Student: The target is a bacterial DUF7508 domain-containing protein: MAVRMTKSWRPLTALEVDGLAGHLGVFQLGNDDGDIVQIGCANARTRFGLREMLRAALAEPPHGATCFRIESTMAYRTRYTELLQAYWHDHATLPPGNDDDPDRLGRLRPA

The starting antibody Fv is: VH: EVQLVESGGGLVQPGGSLRLSCAASGFTFSDYDIHWVRQAPGKGLEWVASIDIKSGSTSYADSVKGRFTISADTSKNTAYLQMNSLRAEDTAVYYCARARNSFDPDVKDFTLVYWGQGTLVTVSS VL: DIQMTQSPSSLSASVGDRVTITCRASQSISNYLAWYQQKPGKAPKLLIYSASTLRSGVPSRFSGSRSGTDFTLTISSLQPEDFATYYCQQALSLPATFGQGTKVEIK

Predicted structure:
């Protein structure tokens, strides 16, 4: 079974986001209802890694996101898939902010 | 938009029965816990009952245990509070409310995020 | 059961004043503490959850803090629309329990 992220949640604010390092990795966005609304990653095509991705989320919060958490990792592709699989196990669906990314799971085509 | 709408309140004699309804919309009903909280006129808030819609697990305040039953019908997105053997001290506005999730499906958070407008129950001779 | 002792029961203040309301839990509740605002004839509205997290859309003049089992709601500069009764609630366990309320009156 894929392992859930256990990092602390941080407010989705300019202060918190601008303090992030530009590392590669994965992130989750959450709302005040205690729901994960999007899971994403910062891959090698980003200029500023996780900070860039979270700045985009701050500018236009997906699905009412009010908080985020991150894991910095060079294994971001594998970790991203693990987090989606864990969410699917818990909810029998993808987060609402991930409805337009079935190709990442389909590209891996699990047996 | 999350909405909770209570109905079924009214005037009832002591010893009587009444069923309250809480119609929910704007969210996946089975993903959250539903609670009833009451407020006697001029008084504070008192938790009454809750239901975990997914598991069917219920809990009750000692003051209503054995007299009130909380239930839910997922096909109608509606929770109910069956109130039997009503007493004068049950006179209150009854609110239904939706609890927060905690990001961890194994952990409960009993913070009440959304509230209905309430329905008045008056128990009087 | 966890008892919540809220104080004061009422207060009067002027627009612009700093207002402080306190709650004490009878045992540890970690950060599982919520603050609600209720205006006459209306349902309670959640202001703060997890002791200090401001709900989206709540004005930044509201803040919450925790010291052990003592919790504080602060309104940094009271506004006319802040006339209401405020309740704390422990959210750790059932039965959920509320403080007795603090009525805030604007002079």
């Amino acid at each position: 079974m894929a392992v859930r992220m256990t990092k602390s949640w941080r407010p989705l604010t300019a202060l918190e986001v601008d303090g992030l390092a530009g590392h590669l990795g994965v992130f989750q966005l959450g709302n005040d209802d205690g729901d994960i609304v999007q899971i994403g990653c910062a891959n090698a095509r980003t200029r500023f890694g996780l900070r860039e991705m979270l700045r985009a989320a701050l500018a236009e919060p997906p699905h009412g996101a009010t908080c985020f958490r991150i894991e910095s990792t060079m294994a971001y592709r594998t970790r991203y898939t693990e987090l989606l699989q864990a969410y699917w196990h818990d909810h029998a669906t993808l987060p609402p902010g991930n409805d337009d990314d079935p190709d990442r799971l389909g590209r891996l085509r699990p047996a | 938009e999350v909405q909770l709408v209570e109905s079924g309140g009214g005037l009832v004699q002591p010893g009587g029965s009444l069923r309250l309804s809480c119609a929910a919309s704007g969210f996946t009903f089975s993903d959250y816990d539903i609670h009833w909280v009451r407020q006697a006129p001029g008084k504070g808030l008192e938790w009454v009952a809750s239901i975990d819609i997914k598991s069917g697990s219920t809990s009750y305040a000692d003051s209503v245990k054995g007299r009130f039953t909380i239930s839910a019908d997922t096909s109608k997105n509606t929770a109910y509070l069956q109130m039997n053997s009503l007493r004068a001290e049950d006179t209150a506005v009854y609110y239904c409310a939706r609890a927060r999730n905690s990001f961890d499906p194994d952990v409960k958070d009993f913070t009440l995020v959304y509230w209905g407008q309430g329905t008045l129950v008056t128990v009087s001779s | 059961d966890i008892q919540m002792t809220q104080s004061p029961s009422s207060l009067s203040a002027s627009v612009g004043d700093r207002v402080t309301i306190t709650c004490r839990a009878s045992q540890s509740i970690s950060n599982y503490l919520a603050w609600y605002q209720q205006k006459p004839g209306k349902a309670p509205k959640l202001l703060i959850y997890s002791a200090s997290t401001l709900r989206s859309g709540v004005p930044s003049r509201f803040s919450g803090s925790r010291s052990g089992t003592d919790f504080t709601l602060t309104i940094s500069s009271l506004q006319p629309e802040d006339f209401a009764t405020y309740y704390c609630q422990q959210a750790l366990s059932l039965p959920a329990t509320f403080g007795q309320g603090t009525k805030v009156e604007i002079k």

Tutor: Every structure and binding outcome here is predicted by computation rather than measured.

Student: Numbering sequentially along each chain, heavy-chain Asn101 sits in CDR-H3. It bonds backbone to backbone with target Asp33, rests against target Gly34 and hydrogen-bonds to target Asp35. Would the Asn101Lys variant bind more weakly than our template, the starting design, or more strongly?

Tutor: Far more weakly, the prediction says, so the template stays. No reliable binding arrangement emerges, which leaves no contacts to explain the drop.

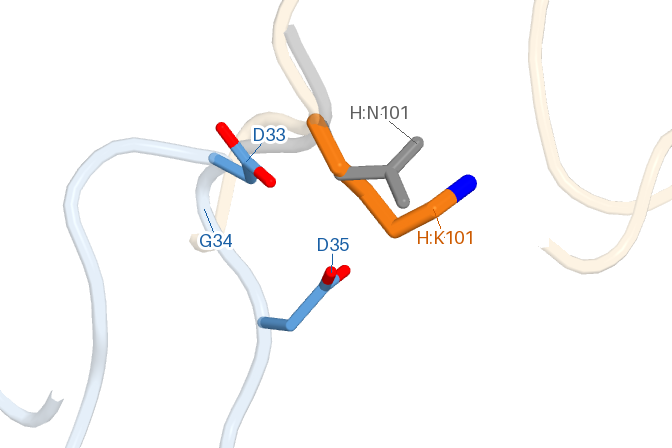
Heavy-chain Asn101Lys is overlaid on the template's pose beside target Asp33, Gly34 and Asp35, with the old side chain gray, the new one orange and target residues blue. Throughout, dashed lines are the polar contacts of just the one model drawn; the text follows the consensus of the predictions, so the two can differ.

Student: Heavy-chain Tyr114, in CDR-H3, lies against target Asp33 and hydrogen-bonds to it. Is it fair to say that Tyr114His outperforms the template?

Tutor: No, it is predicted to underperform and is dropped. Histidine keeps those contacts, but the binder shifts. New contacts form with target Asn31, Thr66 and Pro11, while heavy-chain Phe103 loses its packing against target Trp9 and Gly30 and its backbone bond to target Gly34. Unseating that phenylalanine may outweigh the gains.

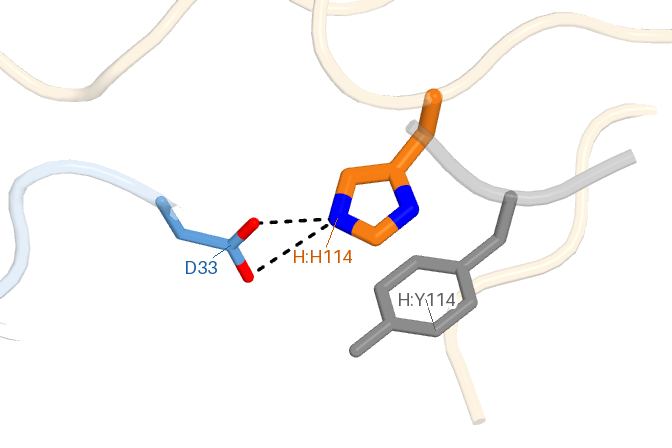
Heavy-chain Tyr114His is shown with target Asp33.

Student: Heavy-chain Asp106, also in CDR-H3, forms a salt bridge with target Arg4. Would Asp106Thr make the binder better?

Tutor: Probably, yes. Predicted binding improves, and this variant becomes the template. Threonine only grazes target Arg4, so the contacts don't explain the gain. Perhaps shedding a negative charge near such an acidic site is worth more than the salt bridge.

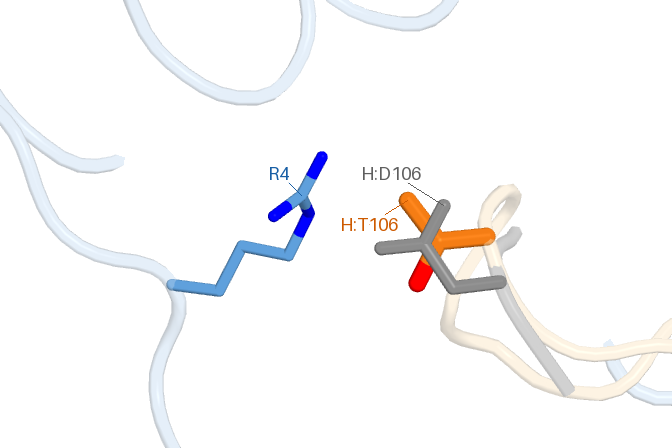
Heavy-chain Asp106Thr is shown with target Arg4.

Student: Heavy-chain Val113 in CDR-H3 hardly reaches target Asp33. Does Val113Leu make this a weaker binder?

Tutor: No, a stronger one in the model, and the change joins the template. Leucine sits against target Asp33, though heavy-chain Tyr114 stops packing there and heavy-chain Arg100 comes away from target Gly34. The longer side chain plausibly fills space that valine leaves open.

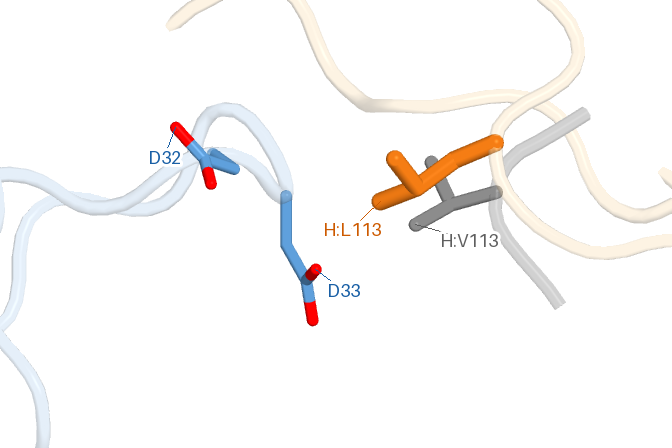
Heavy-chain Val113Leu appears beside target Asp32 and Asp33.

Student: Heavy-chain Ser102 in CDR-H3 just brushes target Gly34. Before I order Ser102Arg, does it hurt binding?

Tutor: Yes, predicted binding suffers badly, so serine stays. The variant has no dependable pose to inspect. My inference is that arginine is too bulky for a stretch of loop running so close to the target's backbone.

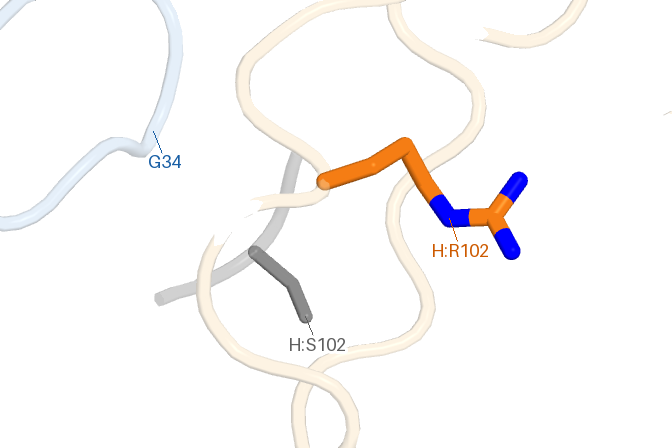
Heavy-chain Ser102Arg is overlaid on the template's pose near target Gly34.

Student: Heavy-chain Arg100, in the same loop, hydrogen-bonds to the backbone of target Asp32 and leans on target Asp33. Would Arg100Pro bind more weakly or more strongly?

Tutor: Much more weakly, by prediction, and the template is unchanged. The model cannot place this variant with confidence. Proline removes the positive charge, donates no hydrogen bond and restricts the backbone, any of which could disrupt the fit to the acidic target loop.

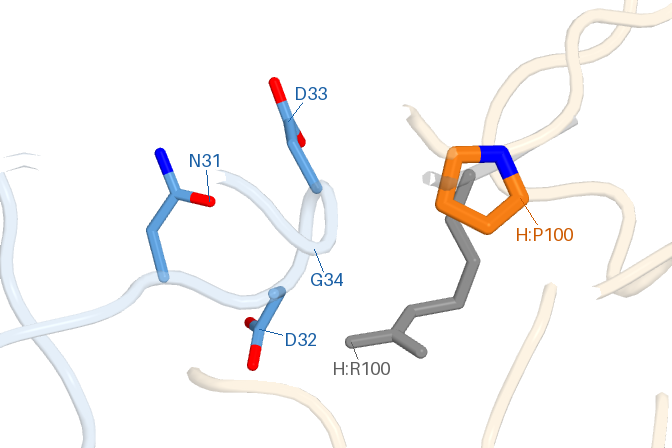
Heavy-chain Arg100Pro is overlaid on the template's pose with target Asn31, Asp32, Asp33 and Gly34.

Student: Heavy-chain Asn101 still contacts target Asp33, Gly34 and Asp35. Now that the heavy chain carries Thr106 and Leu113, does Asn101Lys outperform the template?

Tutor: No, predicted performance is on par, and asparagine stays. Lysine keeps the backbone bond to target Asp33 and the contact with target Gly34, and forms a salt bridge with target Asp35. Heavy-chain Leu113 gains contact with target Asp32, while heavy-chain Tyr32 stops packing against target Asp35, so the trades may cancel. The same change looks very costly in the starting design, suggesting that the improved loop tolerates it better.

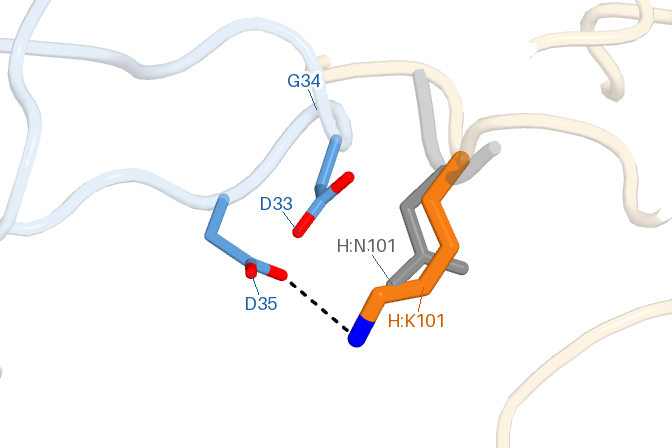
Heavy-chain Asn101Lys is shown with target Asp33, Gly34 and Asp35.

Student: Heavy-chain Tyr32, in CDR-H1, rests on target Asp35 and hydrogen-bonds to it. Would Tyr32Arg improve the binder?

Tutor: Probably, yes. Computed binding is better, and this becomes the template. Arginine forms salt bridges with target Asp33 and Asp35, and heavy-chain Phe103 gains contact with target Ile36. Arginine's broad, positively charged tip can span neighbouring carboxylates, which likely suits this spot better than a neutral hydroxyl.

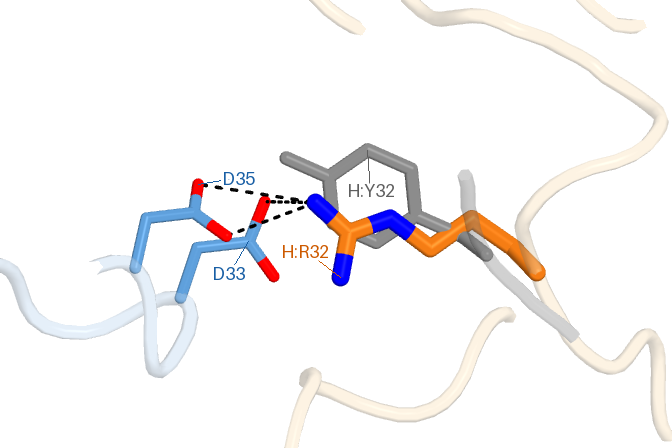
Heavy-chain Tyr32Arg appears with target Asp33 and Asp35.

Student: Light-chain Arg55, in CDR-L2, makes only glancing contact with target Asp32. Does Arg55Tyr weaken binding?

Tutor: Yes, it is predicted to be far weaker, so it is set aside. Tyrosine lies against target Asp32, and light-chain Ser56 gains a hydrogen bond to that aspartate, so the contacts don't account for the loss. Removing a positive charge near the acidic loop, or fitting in a rigid ring, may be the cost.

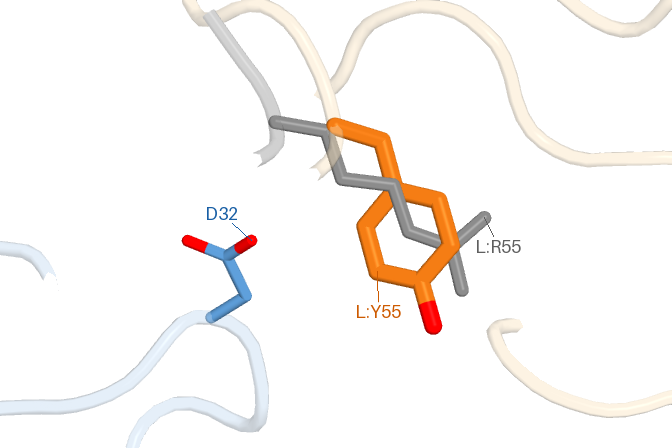
Light-chain Arg55Tyr is shown with target Asp32.

Student: Light-chain Thr53, also in CDR-L2, has no consistent contact with the target. Before Thr53Asn goes on my order sheet, does it hurt binding?

Tutor: No, it is essentially neutral in the prediction, and the template keeps threonine. Asparagine only skims target Trp9. Exchanging small polar residues at the rim probably alters too little to matter.

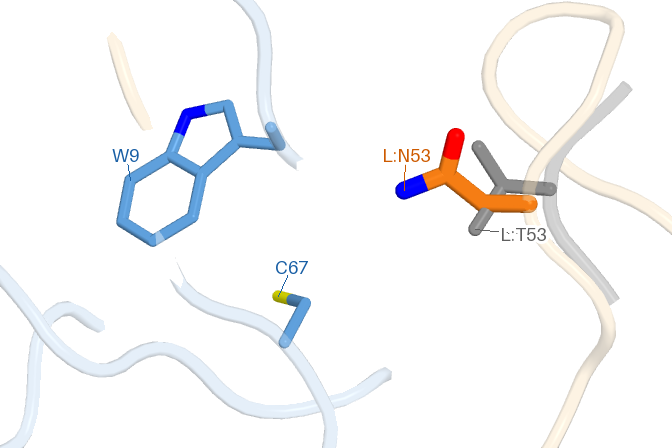
Light-chain Thr53Asn appears near target Trp9 and Cys67.

Student: With heavy-chain Arg32 in place, heavy-chain Asn101 still bonds to target Asp33 and Asp35 and touches target Gly34. Would Asn101Lys bind more weakly or more strongly on this template?

Tutor: Probably neither; the predictions are roughly equal, and asparagine remains. Lysine retains the backbone bond to target Asp33 but loses the contacts with target Gly34 and Asp35, while heavy-chain Leu113 picks up target Asp32. Heavy-chain Arg32 already pairs with target Asp35, perhaps leaving lysine little to add.

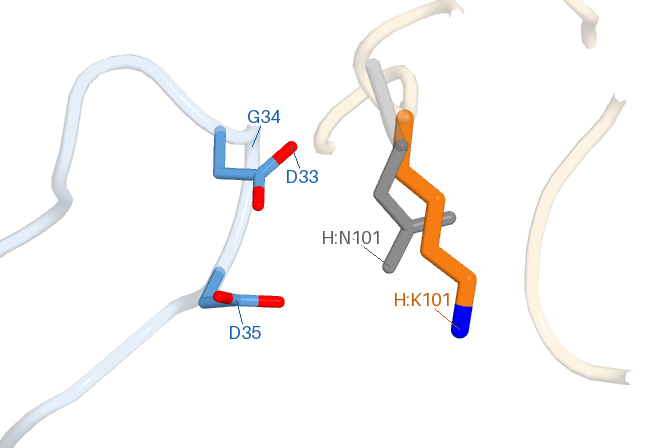
Heavy-chain Asn101Lys is drawn beside target Asp33, Gly34 and Asp35.

Student: Back at light-chain Arg55, with its faint touch on target Asp32, is it fair to say that Arg55Lys beats the template?

Tutor: No, modelled binding is comparable, so arginine stays. Lysine settles against target Asp32, and light-chain Ser56 gains a hydrogen bond to it. Tyrosine produces those same contacts yet fares far worse, which suggests that positive charge or flexibility is what counts here.

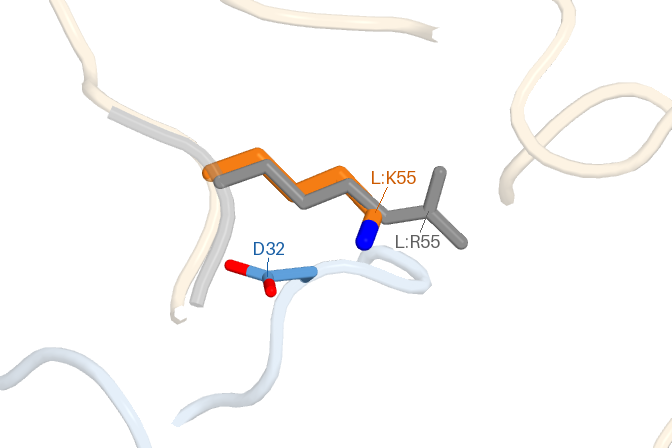
Light-chain Arg55Lys is shown with target Asp32.

Student: Heavy-chain Ser30, in CDR-H1, makes no lasting contact with the target. Would Ser30Arg make the binder better?

Tutor: Probably not; predicted binding looks unchanged, and the change is not kept. Arginine finds no steady partner either. Added positive charge seems to do little this far from the target's aspartates.

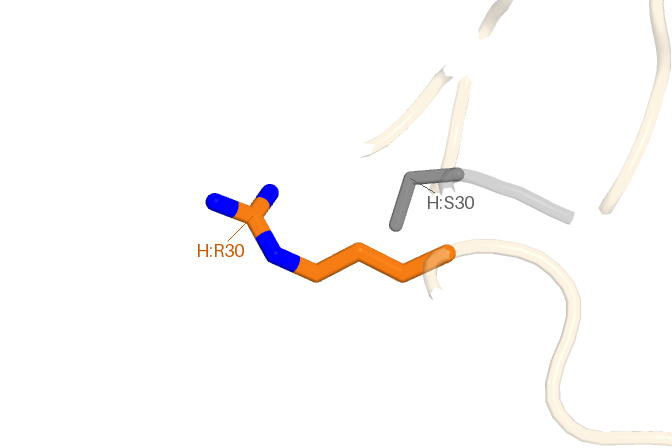
Heavy-chain Ser30Arg is shown with no target residue close enough to draw.

Student: Heavy-chain Asp52, in CDR-H2, also lacks a stable target contact. Does Asp52Asn make this a weaker binder?

Tutor: Yes, weaker by prediction, so aspartate stays. Asparagine doesn't engage the target either, and the contacts offer no explanation. The aspartate might support the antibody's own loop shapes. Removing a negative charge is evidently not always favored.

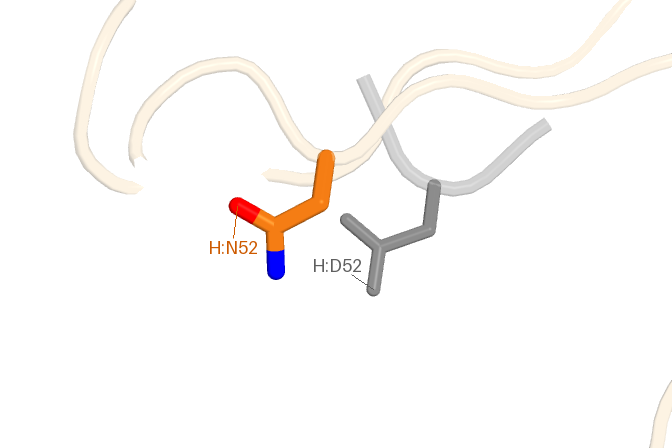
Heavy-chain Asp52Asn is shown without target residues, as none is near enough.

Student: Light-chain Arg55 still only grazes target Asp32. Before I order Arg55Trp, does it hurt binding?

Tutor: Yes, computed binding suffers greatly, and the template stands. Tryptophan lies against target Asp33, and the binder adopts a different pose. As with tyrosine, a neutral ring replaces a flexible, positive side chain, a likely cause given that lysine is tolerated.

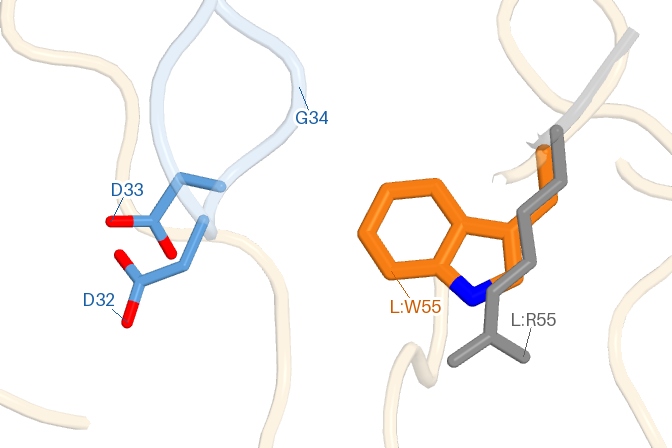
Light-chain Arg55Trp is shown with target Asp32, Asp33 and Gly34, with the template overlaid on the new pose.

Student: Which design comes out best overall?

Tutor: The one carrying heavy-chain Asp106Thr, Val113Leu and Tyr32Arg. It is predicted to bind far better than the start, with a confidently modelled interface: VH: EVQLVESGGGLVQPGGSLRLSCAASGFTFSDRDIHWVRQAPGKGLEWVASIDIKSGSTSYADSVKGRFTISADTSKNTAYLQMNSLRAEDTAVYYCARARNSFDPTVKDFTLLYWGQGTLVTVSS VL: DIQMTQSPSSLSASVGDRVTITCRASQSISNYLAWYQQKPGKAPKLLIYSASTLRSGVPSRFSGSRSGTDFTLTISSLQPEDFATYYCQQALSLPATFGQGTKVEIK

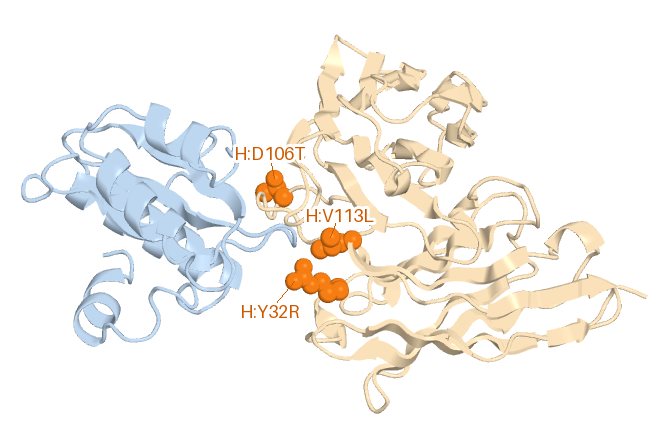
The whole final complex is shown with the target pale blue, the binder pale orange and the side chains that differ from the start as orange spheres.

Student: So what does this target want from a binder?

Tutor: The predictions favor well-placed positive charge and hydrogen bonds around the target's acidic loop, Asp32 to Asp35. Heavy-chain Arg32 pairs with target Asp33 and Asp35, heavy-chain Arg98 with target Asp33, and heavy-chain Arg100 holds the backbone of target Asp32. Light-chain Tyr49 and Ser56 also hydrogen-bond to target Asp32. Heavy-chain Asn101 follows the loop's backbone, and lysine there is at best equal.

For packing, they favor leucine at heavy-chain 113. Heavy-chain Phe103 nestles among target Trp9, Gly30, Gly34, Asp35, Ile36 and Cys67, and heavy-chain Pro105 meets target Arg4 and Asp90, although no variant tests either position. They also prefer threonine to aspartate at heavy-chain 106, and arginine or lysine at light-chain 55.

They argue against aromatic rings at light-chain 55 and, in the heavy chain, against proline at 100, arginine at 102, histidine at 114 and asparagine at 52. Extra positive charge appears useful only where it reaches the target's aspartates without disturbing the fit of CDR-H3.